Designing a small protein binder for a PrcB family protein

The target is a protease complex subunit PrcB family protein from Actinomycetota, possibly just one domain of it.

Target sequence: MLTLLIAGRLVYTQVWGMGSERPIDWQDVTHRMGTIEFTRRVQGVYHSRASFERLVEATMPGRAPKPPPHDWAHDQIVVIALGPRSSTGYSLRILSVVERRRGIYVDAREKTPSLGESVTARVTYVYRLLSMPGKAKPVYVKLQGR

Starting binder sequence: MDELADELEKLYEKAFKAAKGNEELQELFDDAVNPFYSYVIDEDDDDDDDFELTDSEYEAYLKALKKVEKEIKKLQ

Computed backbone of the complex, before any changes:
């Protein structure tokens, strides 16, 4: 039953979804390495270990966390960093990642502390690292308002 | 706008494919494209269904990709 439903969706998407959105196999890999202290807004797409490590080292000279193993031959890393915040309770939520004709589109939203939420006053860094197949298409990020 | 976006897509694809499988070329690709990535933060979210660059942003991005393509050709 489930296999037939999945196959039916794939056939339907192929026929009716040409020129529209397609899902992409993405993963949030932010927690697979130590905290990166992005002091400014950063958006980037990285296809090589050297370029990604250079970003992280420049961000944290002499203290850069070591990246985990990553399949740089097939996958890309998308970095979305909003810069520092003054407390806990902030996070970056990824609402969707879809492939369209003109590119890969990432829709994201910053969660701010709720009214009444207990937070700790300290500098925090709001960002996400996303792993996904490398495509011959640009990556566009829309950050919805707080 | 559509003509700039179409040219960007073609050149991105060409540069991406030419760099694929070569770590040095992929590093050059990243160095060129990342300074020109932009994202539009639509504070209103009312009527913007796509992630559009301005014409000047498209032109800057195209210029960077053309430089990458030129460097890739030198190494092939």
């Amino acid at each position: 039953m489930l296999t037939l439903l999945i196959a039916g969706r794939l056939v339907y998407t192929q026929v009716w979804g040409m020129g529209s959105e397609r899902p992409i196999d993405w993963q949030d890999v932010t927690h697979r390495m130590g905290t990166i202290e992005f002091t400014r807004r950063v958006q980037g797409v990285y296809h090589s270990r050297a370029s990604f490590e250079r970003l992280v080292e420049a961000t944290m000279p002499g203290r850069a966390p070591k990246p985990p193993p990553h399949d740089w031959a097939h996958d890309q890393i998308v970095v979305i960093a909003l810069g520092p915040r003054s407390s806990t309770g902030y996070s970056l939520r990824i609402l969707s990642v879809v492939e369209r004709r003109r590119g890969i589109y990432v829709d994201a939203r910053e969660k701010t502390p709720s009214l009444g939420e207990s937070v700790t006053a300290r500098v925090t860094y709001v960002y996400r690292l996303l792993s996904m197949p490398g495509k011959a298409k640009p990556v566009y990020v829309k950050l919805q308002g707080r | 706008m559509d003509e700039l976006a179409d040219e960007l897509e073609k050149l991105y694809e060409k540069a991406f494919k030419a760099a694929k499988g070569n770590e040095e070329l992929q590093e050059l690709f990243d160095d060129a494209v990342n300074p020109f990535y932009s994202y539009v933060i639509d504070e209103d979210d009312d009527d913007d269904d796509d992630f559009e660059l301005t014409d000047s942003e498209y032109e800057a991005y195209l210029k960077a990709l053309k430089k990458v393509e030129k460097e890739i050709k030198k190494l092939q």

Every structure and every effect on binding described here is computed rather than measured.

The first mutant is Y37→L, and the predicted outcome is a gain of affinity. In this binder loop, the tyrosine lies against target V45 and V139 and hydrogen bonds to the backbone of V139. Leucine keeps both valine contacts, adds target G44 and forms a backbone-to-backbone hydrogen bond with target V141. The smaller side chain probably lets the loop settle closer to the target's strands. This mutant becomes the parent, the design on which further substitutions are made.

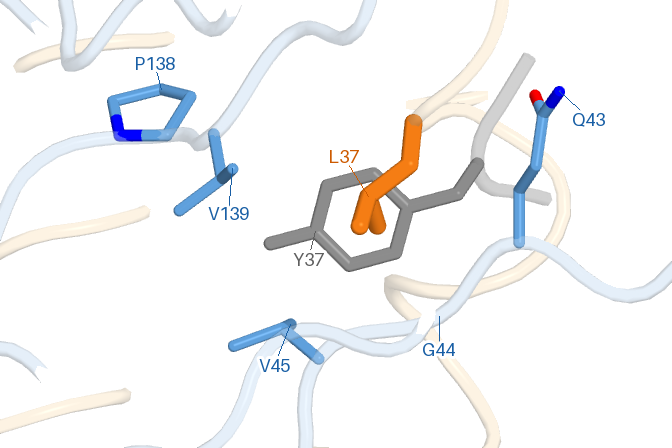
Y37→L beside target G44, V45 and V139, with the old side chain in gray, the new one in orange and target residues in blue. These views use one predicted model apiece and draw its polar contacts as dashes; the text goes by what most predictions agree on, which may be fewer bonds.

Y12→M, in the binder's first helix, brings a large predicted loss in complex formation. Methionine still reaches target A136, K137 and P138, but cannot make tyrosine's hydrogen bond to the K137 backbone. A flexible chain may also fit this loop less well than a flat ring does. Y12 stays.

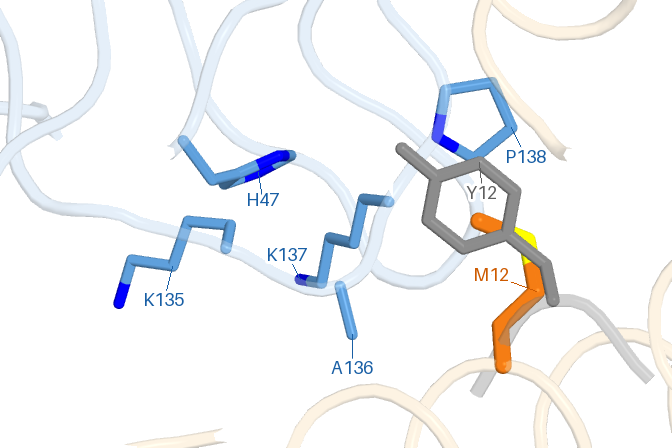
Y12→M beside target A136, K137 and P138.

F16→Y, one turn along, doesn't move predicted binding appreciably. Both rings rest on target H47, K135 and A136, though tyrosine loses the contact with G134. There seems to be room for the hydroxyl but no reward for it, and the parent keeps F16.

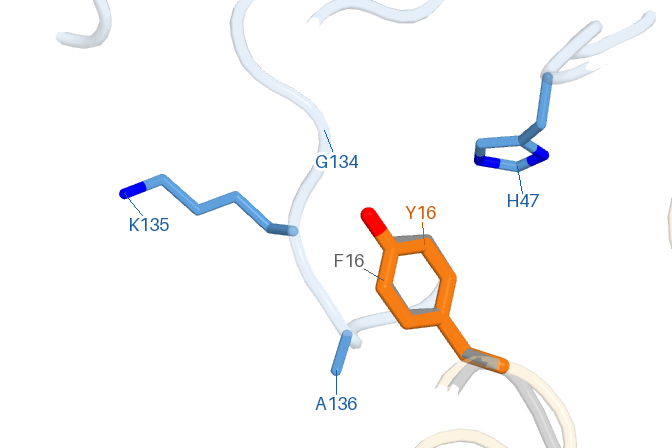
F16→Y beside target H47, G134, K135 and A136.

The pair E27→S and F36→L is classed as affinity-reducing in the prediction. E27, in the binder's second helix, touches target A50 and S51 and forms a salt bridge with R54, while serine offers only a hydrogen bond to R54. Loop position 36 has no lasting target contact with either side chain, but its neighbor L37 loses touch with target V139. Either substitution could be responsible, and neither is kept.

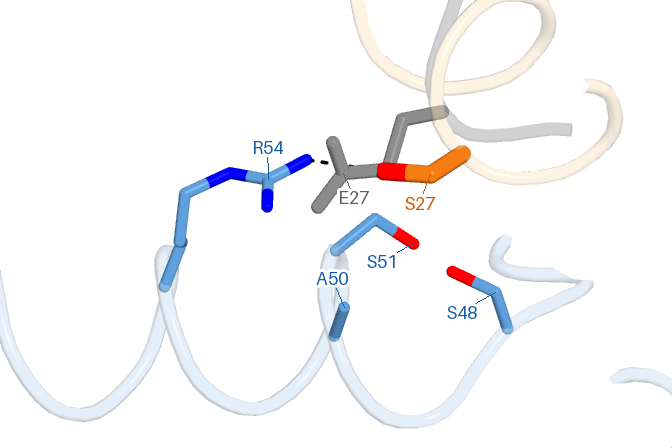
E27→S beside target A50, S51 and R54.

Versus the parent, Q26→V is predicted to bind better. The glutamine, also in the second helix, only grazes target H47 and S48, whereas valine sits firmly against both. A compact nonpolar group plausibly covers this patch better than a long, mobile amide. Binder K20 also gains a hydrogen bond to the backbone of target A73. V26 joins L37 in the parent.

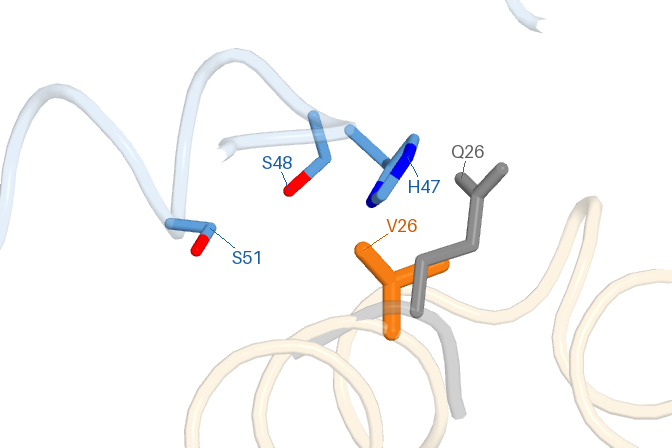
Q26→V beside target H47 and S48.

The likely effect of D31→P with F36→N is that binding gets much weaker. D31 forms a salt bridge with target R54, while the proline lies against target V45 in a shifted binding pose. Position 36 goes from brushing target Y140 to no stable contact, and binder D6 loses its salt bridge with target R102. Proline lacks a backbone NH and may distort the second helix, although its effect cannot be separated from the asparagine's. Both are dropped.

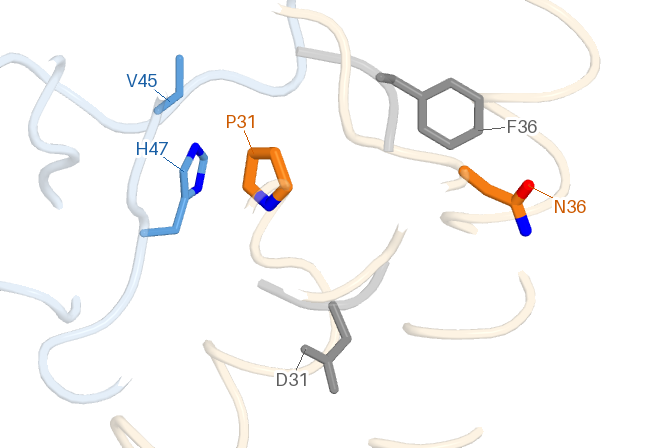
D31→P and F36→N near target V45 and H47, with the old binder laid onto the new pose.

For E9→A with E13→A, the predicted outcome is essentially no change in affinity. These first-helix positions still touch target R102 and A136, respectively, but the salt bridge from E9 to R102 is gone. So is binder Y12's hydrogen bond, which suggests that this bond alone does not explain the methionine result. A few new contacts elsewhere may compensate. The parent keeps both glutamates.

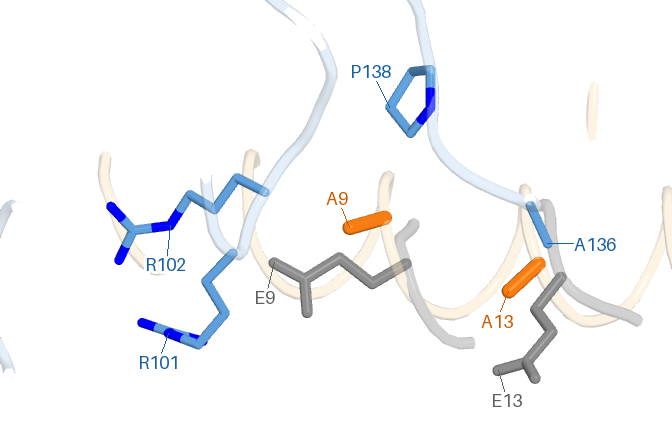
E9→A and E13→A near target R102 and A136.

S38→Q with E52→P produces a predicted gain in complex formation. Both lie in the binder's long loop. S38 rests on target Q43, while glutamine only skims R41, Q43 and V141. E52 has no persistent partner, but proline settles against target Y105 and Y140. Proline rings stack well on aromatic side chains and stiffen loops, so P52 is the more tempting explanation, though it is not tested alone. Both substitutions enter the parent.

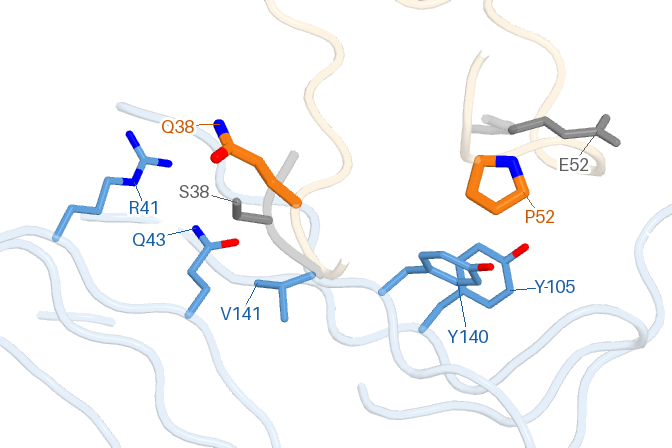
S38→Q and E52→P near target R41, Q43, Y105, Y140 and V141.

K17→Y with E27→T leaves predicted binding about where it is. The tyrosine, in the first helix, adds a contact with target A136 that the lysine lacks in this parent. Threonine gives up the salt bridge to target R54 and only lightly touches its surroundings. The two effects may cancel, or both may be small, but the E27 salt bridge does not appear indispensable. The parent is unchanged.

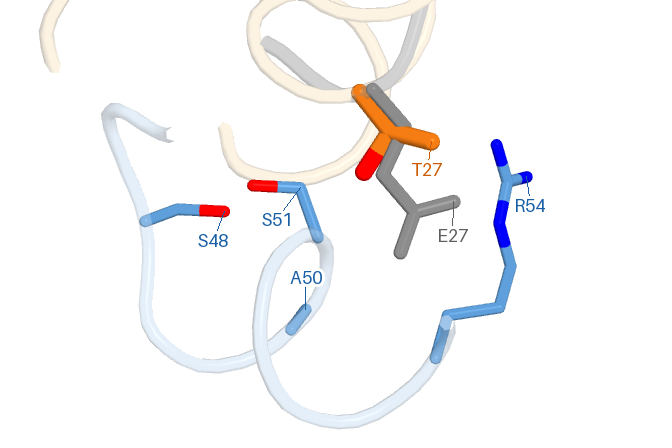
E27→T beside target S48, A50, S51 and R54.

The mutant combining F16→Y and Y61→F is predicted to be strongly affinity-reducing. Here Y16 holds target K135 and A136 but loses H47 and G134. In the binder's third helix, Y61 sits at the edge of target P138 and Y140, and phenylalanine makes firmer contact with P138. Since F16→Y alone was neutral in an earlier parent, suspicion falls on the missing hydroxyl at 61 or on the combination. Neither is adopted.

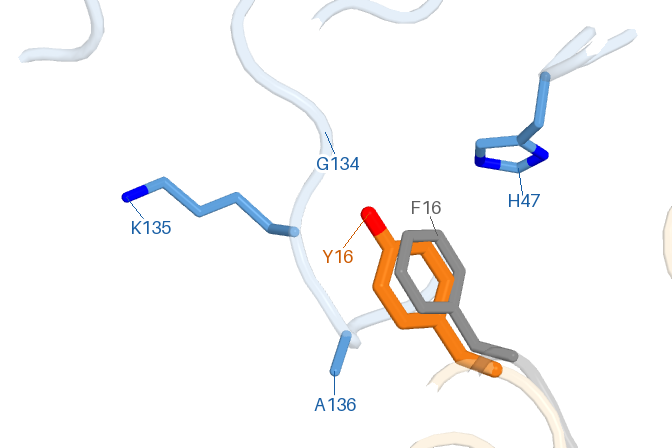
F16→Y beside target H47, G134, K135 and A136.

Compared with the parent, Y12→D with Y58→I binds far worse in the model. Aspartate retains only target P138, losing A136, K137 and the backbone hydrogen bond. In the third helix, isoleucine loses the faint contacts of Y58 with target R102 and Y140, and the whole pose shifts. The result fits a need for a large ring at 12, though Y58→I may contribute. Both tyrosines stay.

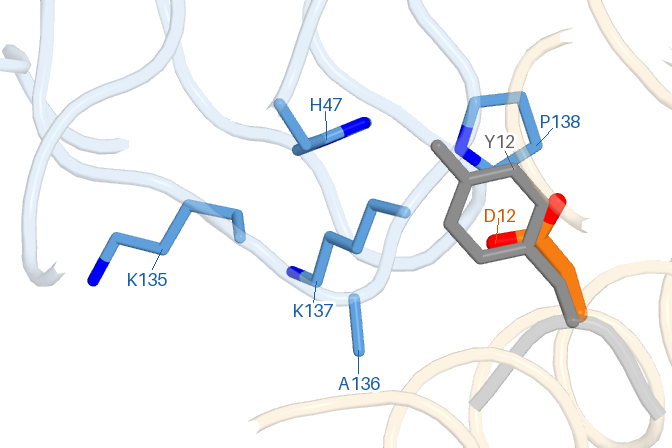
Y12→D beside target A136, K137 and P138.

With A5→E, binding is expected to get weaker. A glutamate in the first helix near target R102 might seem attractive, but it merely touches the arginine, as alanine does, without forming a salt bridge. Binder E9 also loses contact with target P138. Crowding another acid among binder D2, D6 and E9 may be unfavorable, though the contacts do not settle the cause. A5 is retained.

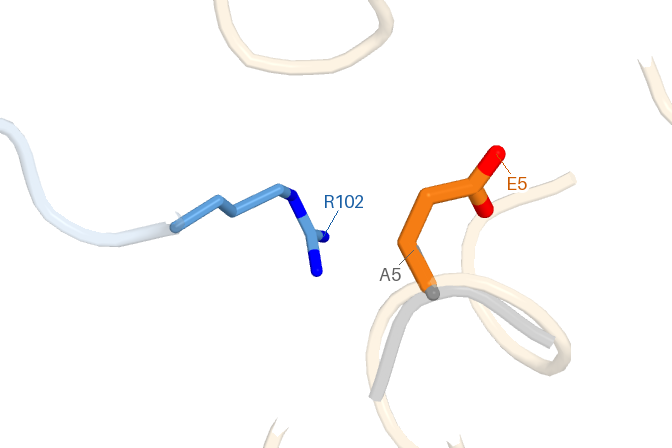
A5→E beside target R102.

For L53→F, the prediction is a loss of affinity. Both side chains at this loop position lie against target Y140, and binder Q38 even gains a hydrogen bond to target Q43. The contacts do not explain the loss, and the parent keeps leucine.

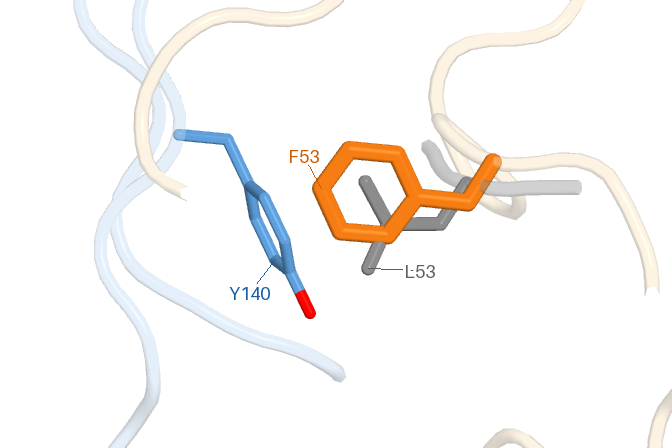
L53→F beside target Y140.

V26→E with P52→E causes a large predicted loss in complex formation. Glutamate at 26 makes only glancing contact with target H47 and S48, much as glutamine did. Glutamate at 52 lets go of target Y105 and Y140, although binder F51 moves onto them. Binder L37 also loses its backbone hydrogen bond to target V141. The loss is consistent with both sites preferring compact nonpolar residues, but cannot be divided between them. V26 and P52 stay.

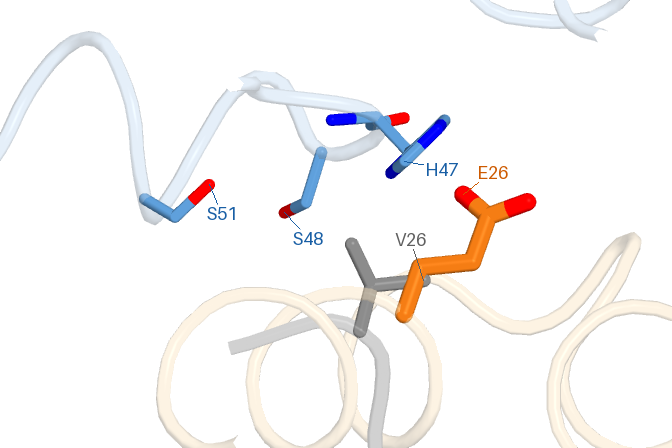
V26→E beside target H47 and S48.

D2→E makes little difference to predicted binding. Near the start of the first helix, the longer acid trades a salt bridge with target R102 for one with R101. Either arginine seems an acceptable partner, and the parent keeps D2.

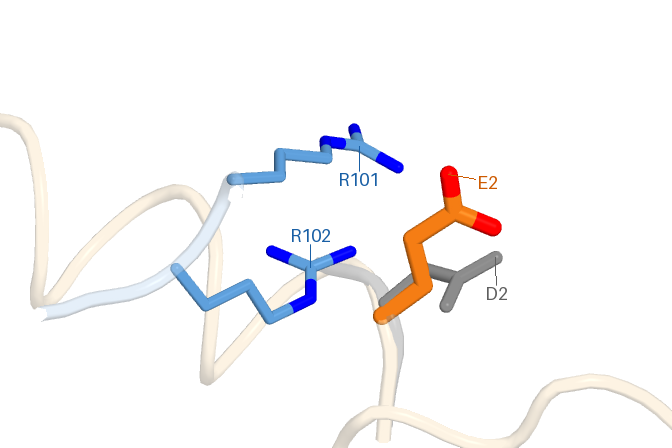
D2→E beside target R101 and R102.

The pair F16→Y and I41→F comes out as affinity-neutral in the prediction. Y16 keeps target H47, G134 and A136 but loses K135. In the long loop, phenylalanine has a looser contact with target K142 than isoleucine does, so the extra bulk seems to buy nothing. Neither is carried forward.

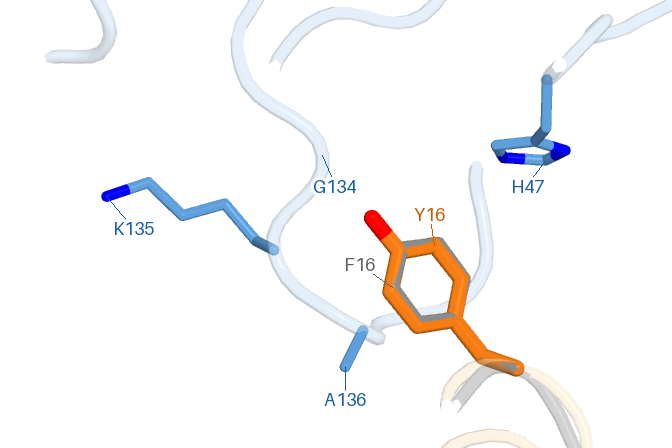
F16→Y beside target H47, G134, K135 and A136.

Versus the parent, F16→Y with D47→S is predicted to bind about equally well. Y16 again touches target H47, G134 and A136, while binder loop position 47 has no regular target partner as either aspartate or serine. This adds to the evidence that position 16 accepts both rings. The parent stands.

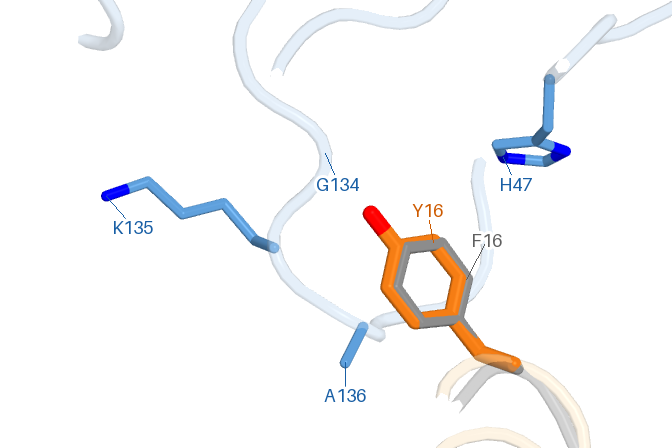
F16→Y near target H47, G134, K135 and A136.

The best design overall carries Q26→V, Y37→L, S38→Q and E52→P. It is predicted to bind far better than the starting design, and its modelled interface is a confident one.

Final binder sequence: MDELADELEKLYEKAFKAAKGNEELVELFDDAVNPFLQYVIDEDDDDDDDFPLTDSEYEAYLKALKKVEKEIKKLQ

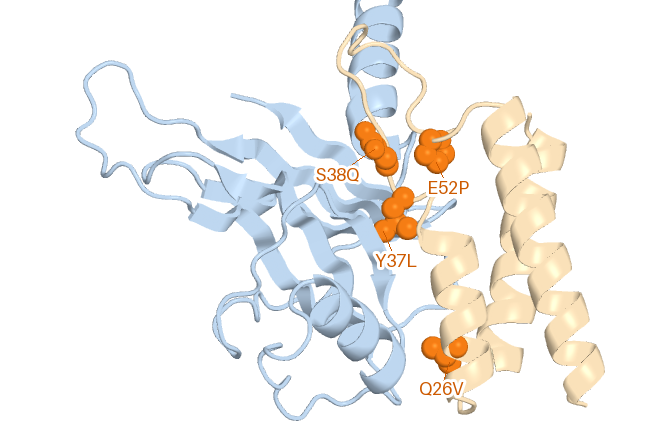
The final complex, with the target in pale blue, the binder in pale orange and the side chains that differ from the start as orange spheres.

The predictions favor a binder that fits compact nonpolar side chains against this target: leucine at 37 on target V45, V139 and V141, valine at 26 on target H47 and S48, and probably proline at 52 on target Y105 and Y140. Along the target's G134 to P138 loop they favor aromatic rings, with tyrosine at binder position 12 and either phenylalanine or tyrosine at 16.

Polar contacts complete the modelled interface. Binder L37 and Y39 bond to the backbone of target V141, and binder D30 and N34 to the backbones of target H47 and V45, though D30, N34 and Y39 are never varied. Binder D2, D6 and E9 face target R101 and R102, while E27 and D31 face target R54. Acids suit these sites, but the salt bridges from 9 and 27 can each be lost in a mutant with little predicted cost.

The predictions argue against methionine at 12, glutamate at 5 and phenylalanine at 53. With less certainty, because the substitutions come in pairs, they also discourage acids at 12, 26 and 52, proline at 31, serine at 27, and replacing F36, Y58 or Y61.